Mutating a nanobody against the transcriptional regulator MntR

The target was MntR from Spirochaetales, possibly a single domain of it, with the sequence: MSDASTETALTESMQMYLKAIHQVQTRKGAARVTDIAAIAAVNKASVSAALKVLAAKNLVNYAPYDLVTLTDEGHGIAEELDRRFRTLTRFMIDVLGLPADQAEENACSLEHDVSASLSSRLSRFIEYYEACAKPKFRWAAEAGDFCIDPDDEQPSN

The starting binder was a nanobody (VHH) with the sequence: QVQLVESGGGLVQAGGSLRLSCAASGFLFDYGFIYWYRQAPGKEREWVAAIMKNDDFPRYADSVKGRFTISRDNAKNTVYLQMNSLKPEDTAVYYCNVKELLSPSHRRSYWGQGTQVTVSA

Predicted structure:
Amino acid sequence: MSDASTETALTESMQMYLKAIHQVQTRKGAARVTDIAAIAAVNKASVSAALKVLAAKNLVNYAPYDLVTLTDEGHGIAEELDRRFRTLTRFMIDVLGLPADQAEENACSLEHDVSASLSSRLSRFIEYYEACAKPKFRWAAEAGDFCIDPDDEQPSN
Amino acid sequence: QVQLVESGGGLVQAGGSLRLSCAASGFLFDYGFIYWYRQAPGKEREWVAAIMKNDDFPRYADSVKGRFTISRDNAKNTVYLQMNSLKPEDTAVYYCNVKELLSPSHRRSYWGQGTQVTVSA
Repeated sequence: MSDASTETALTESMQMYLKAIHQVQTRKGAARVTDIAAIAAVNKASVSAALKVLAAKNLVNYAPYDLVTLTDEGHGIAEELDRRFRTLTRFMIDVLGLPADQAEENACSLEHDVSASLSSRLSRFIEYYEACAKPKFRWAAEAGDFCIDPDDEQPSN
Repeated sequence: QVQLVESGGGLVQAGGSLRLSCAASGFLFDYGFIYWYRQAPGKEREWVAAIMKNDDFPRYADSVKGRFTISRDNAKNTVYLQMNSLKPEDTAVYYCNVKELLSPSHRRSYWGQGTQVTVSA
């Protein structure tokens, strides 16, 4: 049973802020309101309001002097969103054959709505697909469709 | 105010190598998804290579696999494209692109001005 109660209670905007804070914190050790405002392209007042909400949810530490870090729970949410993004992107590129830039744009659109269970199953499928020496299908760009590899039907003597 | 500046283009004979650089400023390099695109005269711009945030495993267009290598140096805010075994069909203006895809409503794309690569037969 997945525990997604905190994730489903957060708006897309709040999840975006957690991702932005995570990115800055990874590089700088802590984020400042100005850093978050720059990466999210919003004004400082909007950032401050979002941080109060996230702090009330115990997802960020909002320290004096405008220093921000993620709590363990906040960090877990940001990492799960990143994992979903990477899983969706790999599936679209490596299994479906989409161009990388299209895959990443679609993954961005989908990551906030994809459940943890769907993401987990996609990840398991990617592992299976990549482990196959002769997958039963592959995307054939020249045909514009999935094709069964003809070699799969004819064992060599 | 993100700025991207490509360099390293030039004229090279087929079979030769070039290394392109893209220097970023504006503190977005570590937060963006980094691509190289190219555009040959009279053709549409196409992606060539990508290196993803939080994923050091790069992706390449089929036409360049095994010949091109993308890498980055986060300390210098610079991404590279090593191009080996160049062919005349690789002739194009090469563009560095950084995408910031935080959410469906917070998407940004930044382009450099490009650097010309010309591969003679």

The site was largely helical. On one side, target M16, I39 and A40 offered a nonpolar patch to binder L102 in CDR3, while CDR1 met target Q23 and R27. On the other, binder F33, Y35, Y37 and R59 faced a surface mixing target F85 and I93 with the acidic D94, D101 and E104. Residues are numbered sequentially along each chain, not by an antibody scheme. All structures were predicted, and every outcome came from comparing computed interfaces rather than from measurement. Each design was made from, and judged against, the best so far, called the reference.

The first design combined Y31S in CDR1 with L101G in CDR3, and predicted affinity rose. Binder Y31 had rested against target Q23, V24 and I39, and binder L101 against target E104, E105 and C108. With smaller residues the pose shifted: S31 met target F85, and G101 only grazed target M16. Binder F29 settled onto target A20 and I39, and the backbone of binder L28 hydrogen-bonded to target Q23, although some packing was lost elsewhere. Removing bulk may have let CDR1 seat better, but neither mutation could be credited alone. Both were carried forward in the new reference.

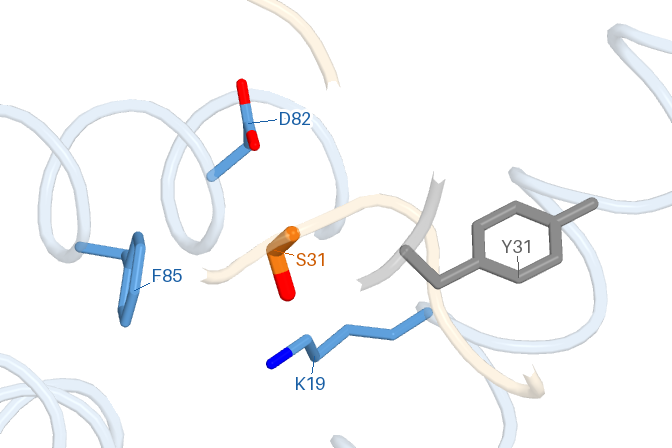
Y31S is shown near target K19, D82 and F85, with the old binder laid onto the new pose, the old side chain gray, the new one orange and target residues blue. Dashes in these pictures mark polar contacts in a single prediction; a bond that most other predictions lack is treated as absent in the text.

With P104N in CDR3, predicted affinity was essentially unchanged. The proline had touched target C108 and S109; the asparagine stayed against C108 and hydrogen-bonded to the backbone of target E105. Lost packing, including that of binder F29 on target A20, may have offset the new bond. The mutation was not kept.

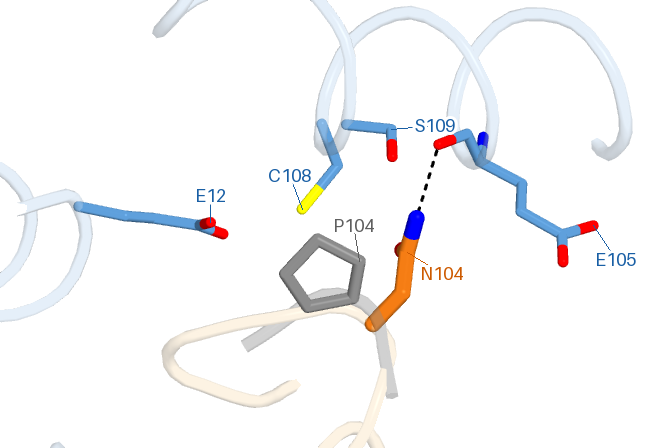
P104N is shown with target E12, E105, C108 and S109.

A design carrying K99D and G101D in CDR3 ranked far lower. In the reference, binder K99 lay at the edge of contact with target D101 and E104. The variant could not be placed reliably, so its contacts were unknown. Exchanging a positive charge for negative ones near an acidic surface plausibly caused repulsion, though losing the flexible glycine could also have mattered.

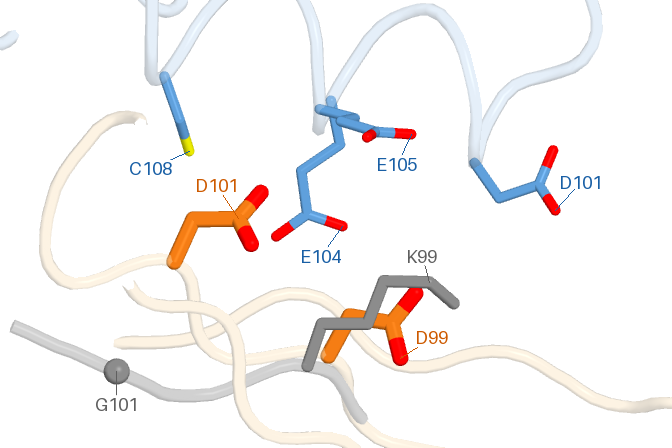
Binder mutations K99D and G101D are laid onto the reference pose beside target D101, E104, E105 and C108.

Predicted binding was weaker with Y35K in CDR1. The tyrosine had lain against target A100 and D101, hydrogen-bonding to the A100 backbone and to target E104. Lysine formed salt bridges with target D101 and E104 instead, while binder Y37 lost its hydrogen bond to D101. Complementary charge apparently could not replace a ring that supplied both packing and well-placed hydrogen bonds, and the reference stood.

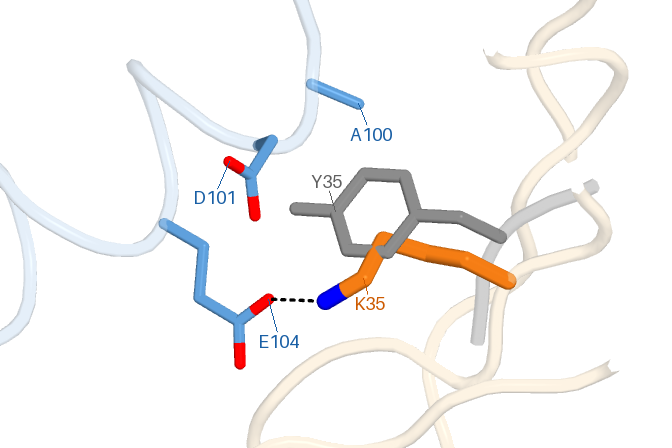
Y35K is shown with target A100, D101 and E104.

The pair F33L in CDR1 and F57L in CDR2 underperformed in silico. Binder F33 had covered target T89, I93 and E104, and binder F57 had leaned on target R90. In a shifted pose, L33 touched target F85 and E104, L57 found no lasting partner, and binder L28 and F29 lost their holds on target Q23, A20 and I39. Leucine is nonpolar but lacks the broad face of a ring, which may have mattered at either position.

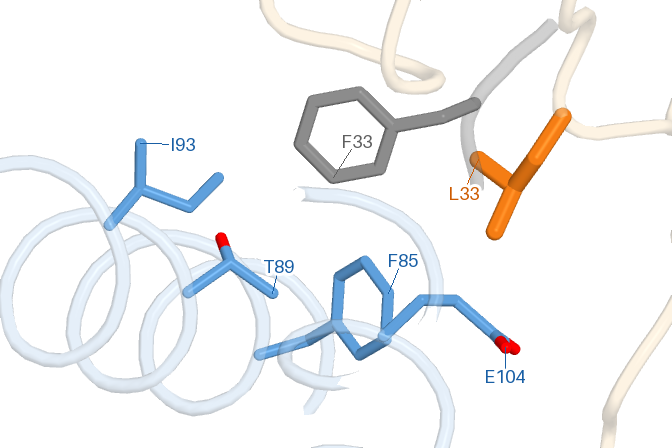
F33L is shown with target F85, T89, I93 and E104.

F33Y alone made predicted affinity fall sharply. Tyrosine retained the contacts with target T89 and E104 and added a backbone hydrogen bond to E104, but no longer touched target I93. Its hydroxyl may have been poorly accommodated beside that nonpolar side chain, although such modest contact changes did not explain the size of the fall.

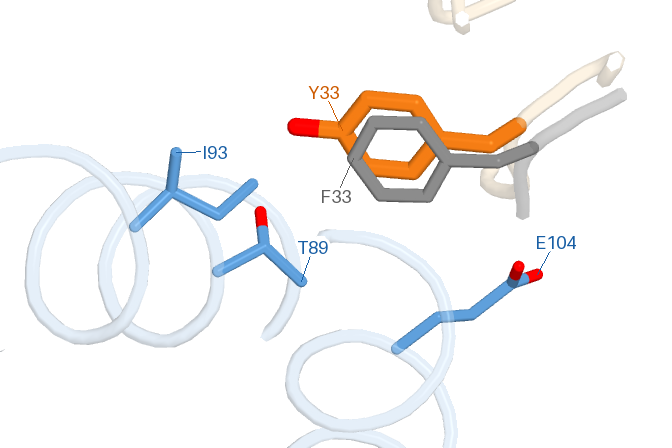
F33Y is shown with target T89, I93 and E104.

When D30R in CDR1 was combined with A50P in CDR2, predicted binding was much weaker. Binder R30 preserved the aspartate's backbone hydrogen bond to target Q23 and gained a salt bridge with target E104. Binder P50 pressed against target A100, which alanine had only brushed. Against these gains, binder L28 lost its bond to target Q23, and binder F29 left target A20 and I39 for R27. Either a rearranged CDR1 or backbone strain from proline could have been responsible, and neither mutation was retained.

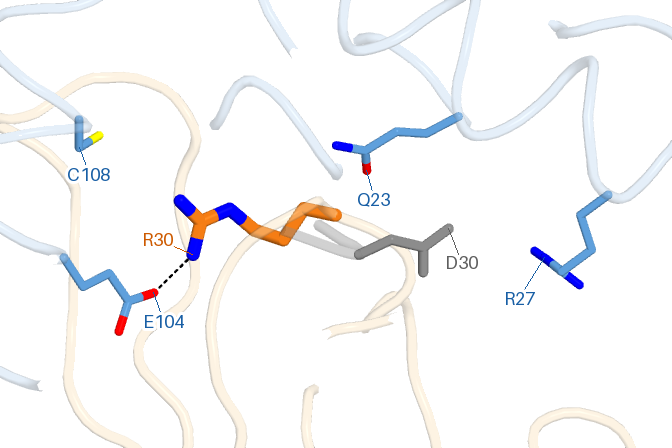
D30R is shown with target Q23, R27, E104 and C108.

Predicted affinity decreased steeply for F57L together with K99E. The prediction gave no dependable pose in which to trace contacts. The mutations removed the ring that had met target R90 and put an acid where lysine had approached target D101 and E104. The resemblance to the K99D design suggested charge repulsion, although neither acidic mutation at binder position 99 was tested alone.

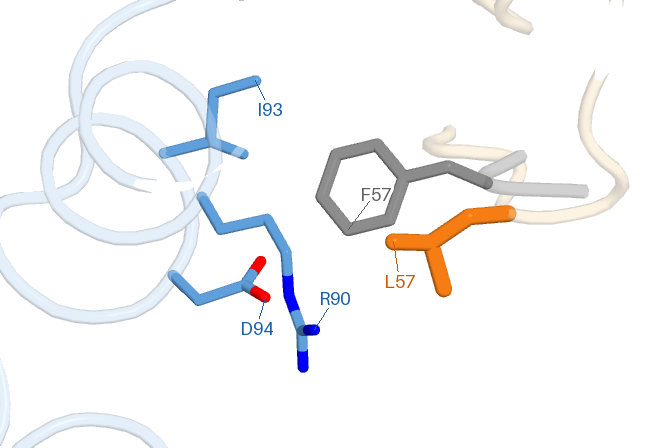
F57L is laid onto the reference pose beside target R90, I93 and D94.

The design with S31R and K99R ranked about level with the reference. Binder R31 kept serine's contact with target F85 and formed a salt bridge with target E111, but also lay against the positively charged target K19. Binder R99 turned a marginal contact into a salt bridge with target D101. A positive residue thus seemed acceptable at position 99, but the added ion pairs brought no net benefit and the reference was retained.

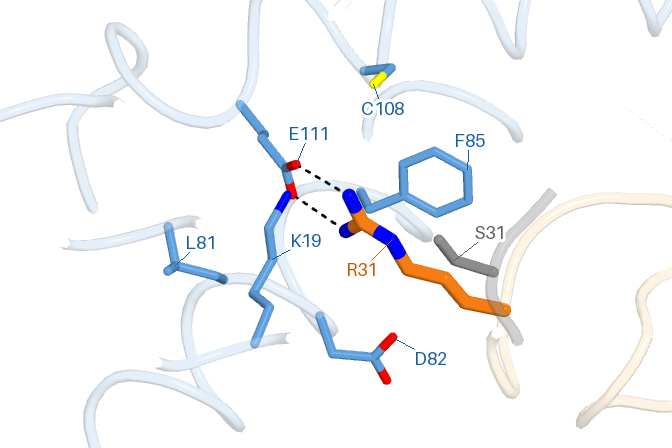
S31R is shown with target K19, L81, D82, F85, C108 and E111.

On its own, S31R left predicted affinity about the same. Arginine again touched target F85 and sat between target E111 and K19, where attraction and repulsion may have cancelled. Comparison with the preceding design implied that K99R had also made little difference. Serine remained at position 31.

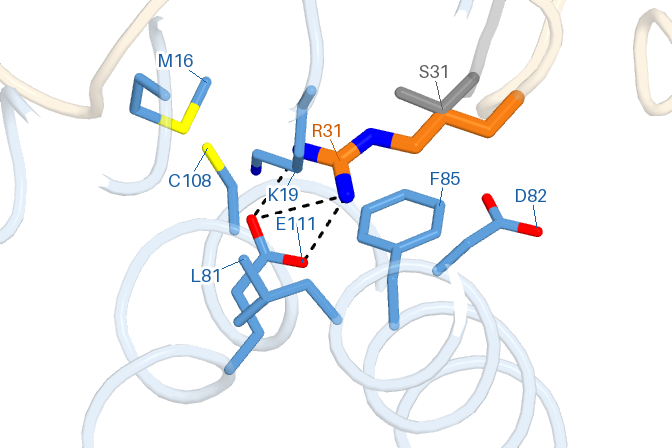
S31R is shown among target residues including M16, K19, F85 and E111.

F29Y in CDR1 performed much like the reference in silico and was not adopted. Phenylalanine had contacted target M16, A20 and I39, whereas tyrosine contacted target Q23 and I39, with binder L102 taking up the contact with A20. Keeping an aromatic ring against I39 appeared to suffice. The hydroxyl that had been so costly at binder position 33 was tolerated here.

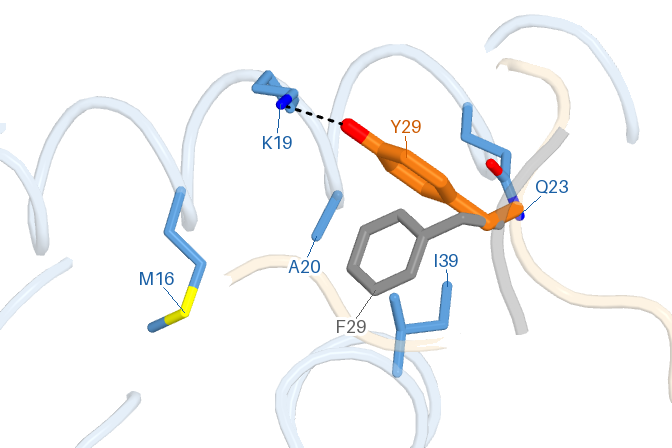
F29Y is shown with target M16, K19, A20, Q23 and I39.

The single mutation F33I caused a large decrease in predicted affinity. Isoleucine kept the contact with target E104 but exchanged target T89 and I93 for F85. The pose moved, and binder L28 and F29 lost their contacts with target Q23, A20 and I39. Leucine, tyrosine and isoleucine at this position had all failed to touch target I93, suggesting that phenylalanine fitted there in a way that neither hydrophobicity nor aromaticity alone could reproduce.

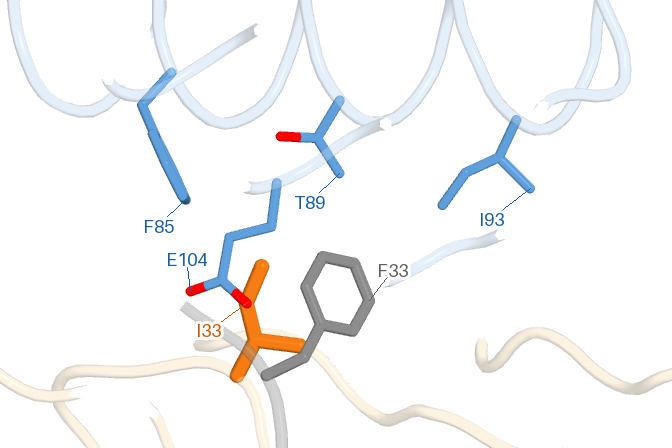
F33I is shown with target F85, T89, I93 and E104.

Combining F29L with R107K in CDR3 gave a design that ranked lower. Binder K107 reproduced arginine's salt bridge with target E104 and its contact with target C108. Binder L29, however, made no consistent contact where phenylalanine had met target M16, A20 and I39. The pose shifted, and the backbones of binder L28 and D30 lost their hydrogen bonds to target Q23. These changes pointed toward position 29 as the likelier cause.

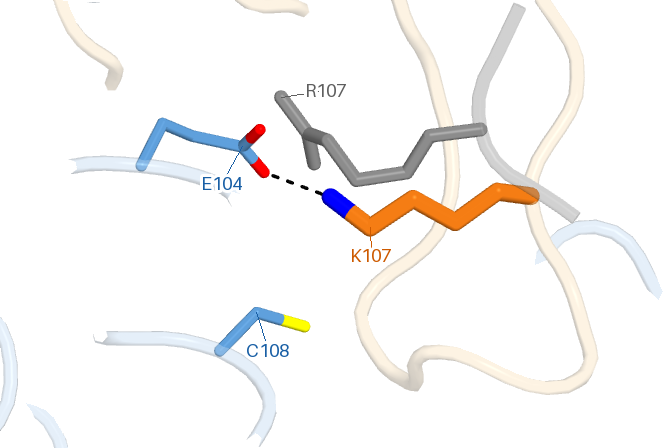
R107K is shown with target E104 and C108.

With F29L alone, predicted affinity also fell. Leucine again failed to engage the target, the binder moved, and the same backbone bonds to target Q23 disappeared. R107K was therefore not needed to produce a loss. Since tyrosine had been tolerated, binder position 29 probably needed the reach of an aromatic ring to hold CDR1 against the target.

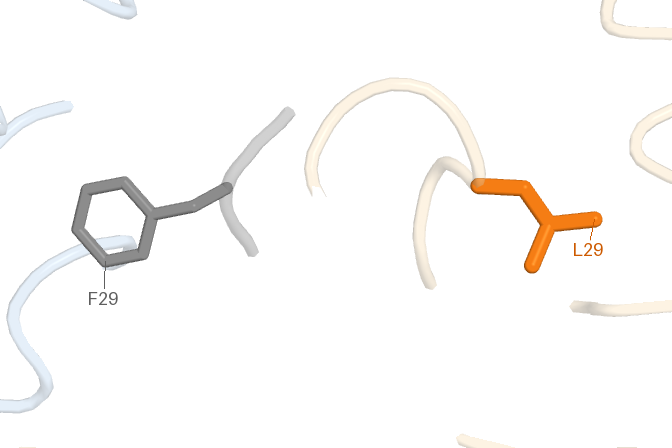
F29L is shown with the old binder laid onto the new pose and no target residue near enough to be drawn.

Predicted binding weakened when F33L was paired with F57E. Binder L33 held on to target E104 but not T89 or I93. Glutamate at binder position 57 might have been expected to pair with target R90, where the ring had rested, yet it made no stable contact. The pose shifted and the CDR1 backbone bonds to target Q23 were lost. As with F33L and F57L, the cost could not be divided between the mutations, and both phenylalanines stayed.

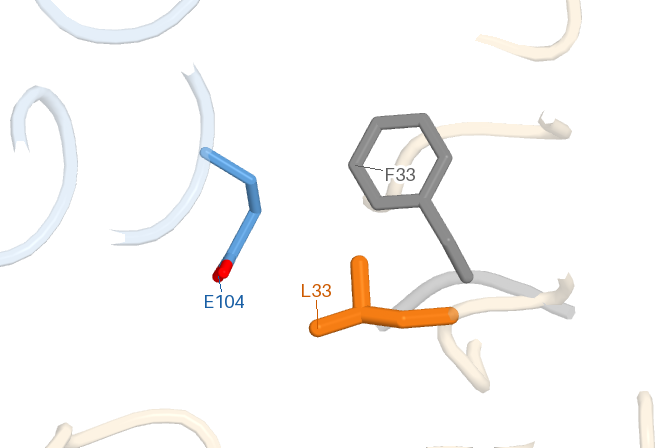
F33L is shown beside target E104, with the old binder laid onto the new pose.

S103F in CDR3 outperformed the reference in silico. Serine had scarcely reached target E12 and M16, whereas phenylalanine nestled against target S13, M16, Y17 and A40. The neighbouring binder L102 gained contacts with target A20 and I39, and the backbone of binder L28 bonded to target R27. Binder F29 gave up target A20, and binder P104 gave up target S109. The large ring probably buried a mostly nonpolar surface that serine had left uncovered, and the mutation was kept.

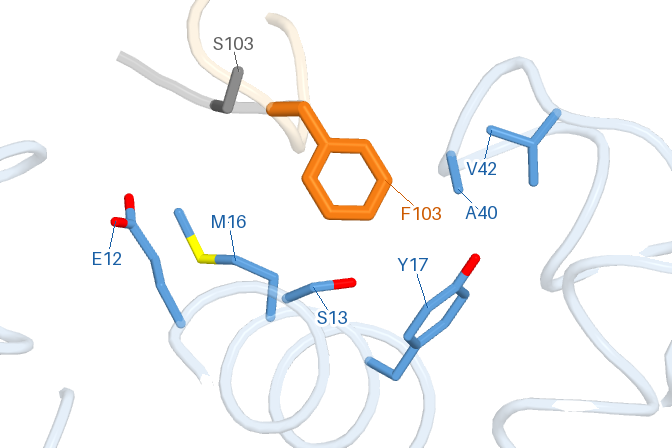
S103F is shown with target E12, S13, M16, Y17, A40 and V42.

The best design overall carried Y31S, L101G and S103F. It ranked far higher than the starting nanobody, and its interface was predicted with moderate confidence. Its sequence was: QVQLVESGGGLVQAGGSLRLSCAASGFLFDSGFIYWYRQAPGKEREWVAAIMKNDDFPRYADSVKGRFTISRDNAKNTVYLQMNSLKPEDTAVYYCNVKEGLFPSHRRSYWGQGTQVTVSA

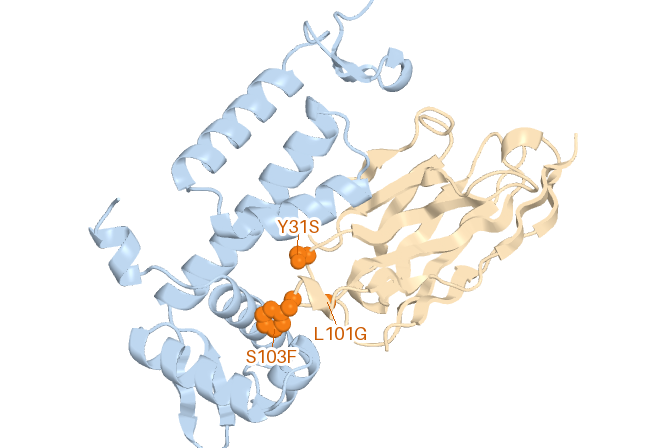
The whole final complex is shown with the target pale blue, the binder pale orange and the side chains that differ from the start as orange spheres.

Against this target, the predictions favored large nonpolar side chains over the patch formed by target M16, Y17, A20, I39 and A40. Binder L102 and F103 covered it, with an aromatic residue at position 29 alongside and the CDR1 backbone bonded to target Q23 and R27. Across the site, they favored phenylalanine at binder position 33 against target T89 and I93, and tyrosine at position 35 against target A100, D101 and E104. Binder Y37, R59 and R107 supplied polar partners for target D101, D94 and E104, respectively, and binder F57 lay against target R90, although their separate contributions were not established. Small residues at binder positions 31 and 101 were favored as a pair, with arginine also tolerated at 31.

The predictions argued against replacing binder F33, even conservatively, and against leucine at position 29 or lysine at 35. Designs with acidic residues at binder position 99, near the target's own acids, fared very poorly, though always alongside another mutation. Added salt bridges were not enough to raise predicted affinity; the favored binder covered the target's nonpolar surface while preserving its aromatic contacts and backbone hydrogen bonds.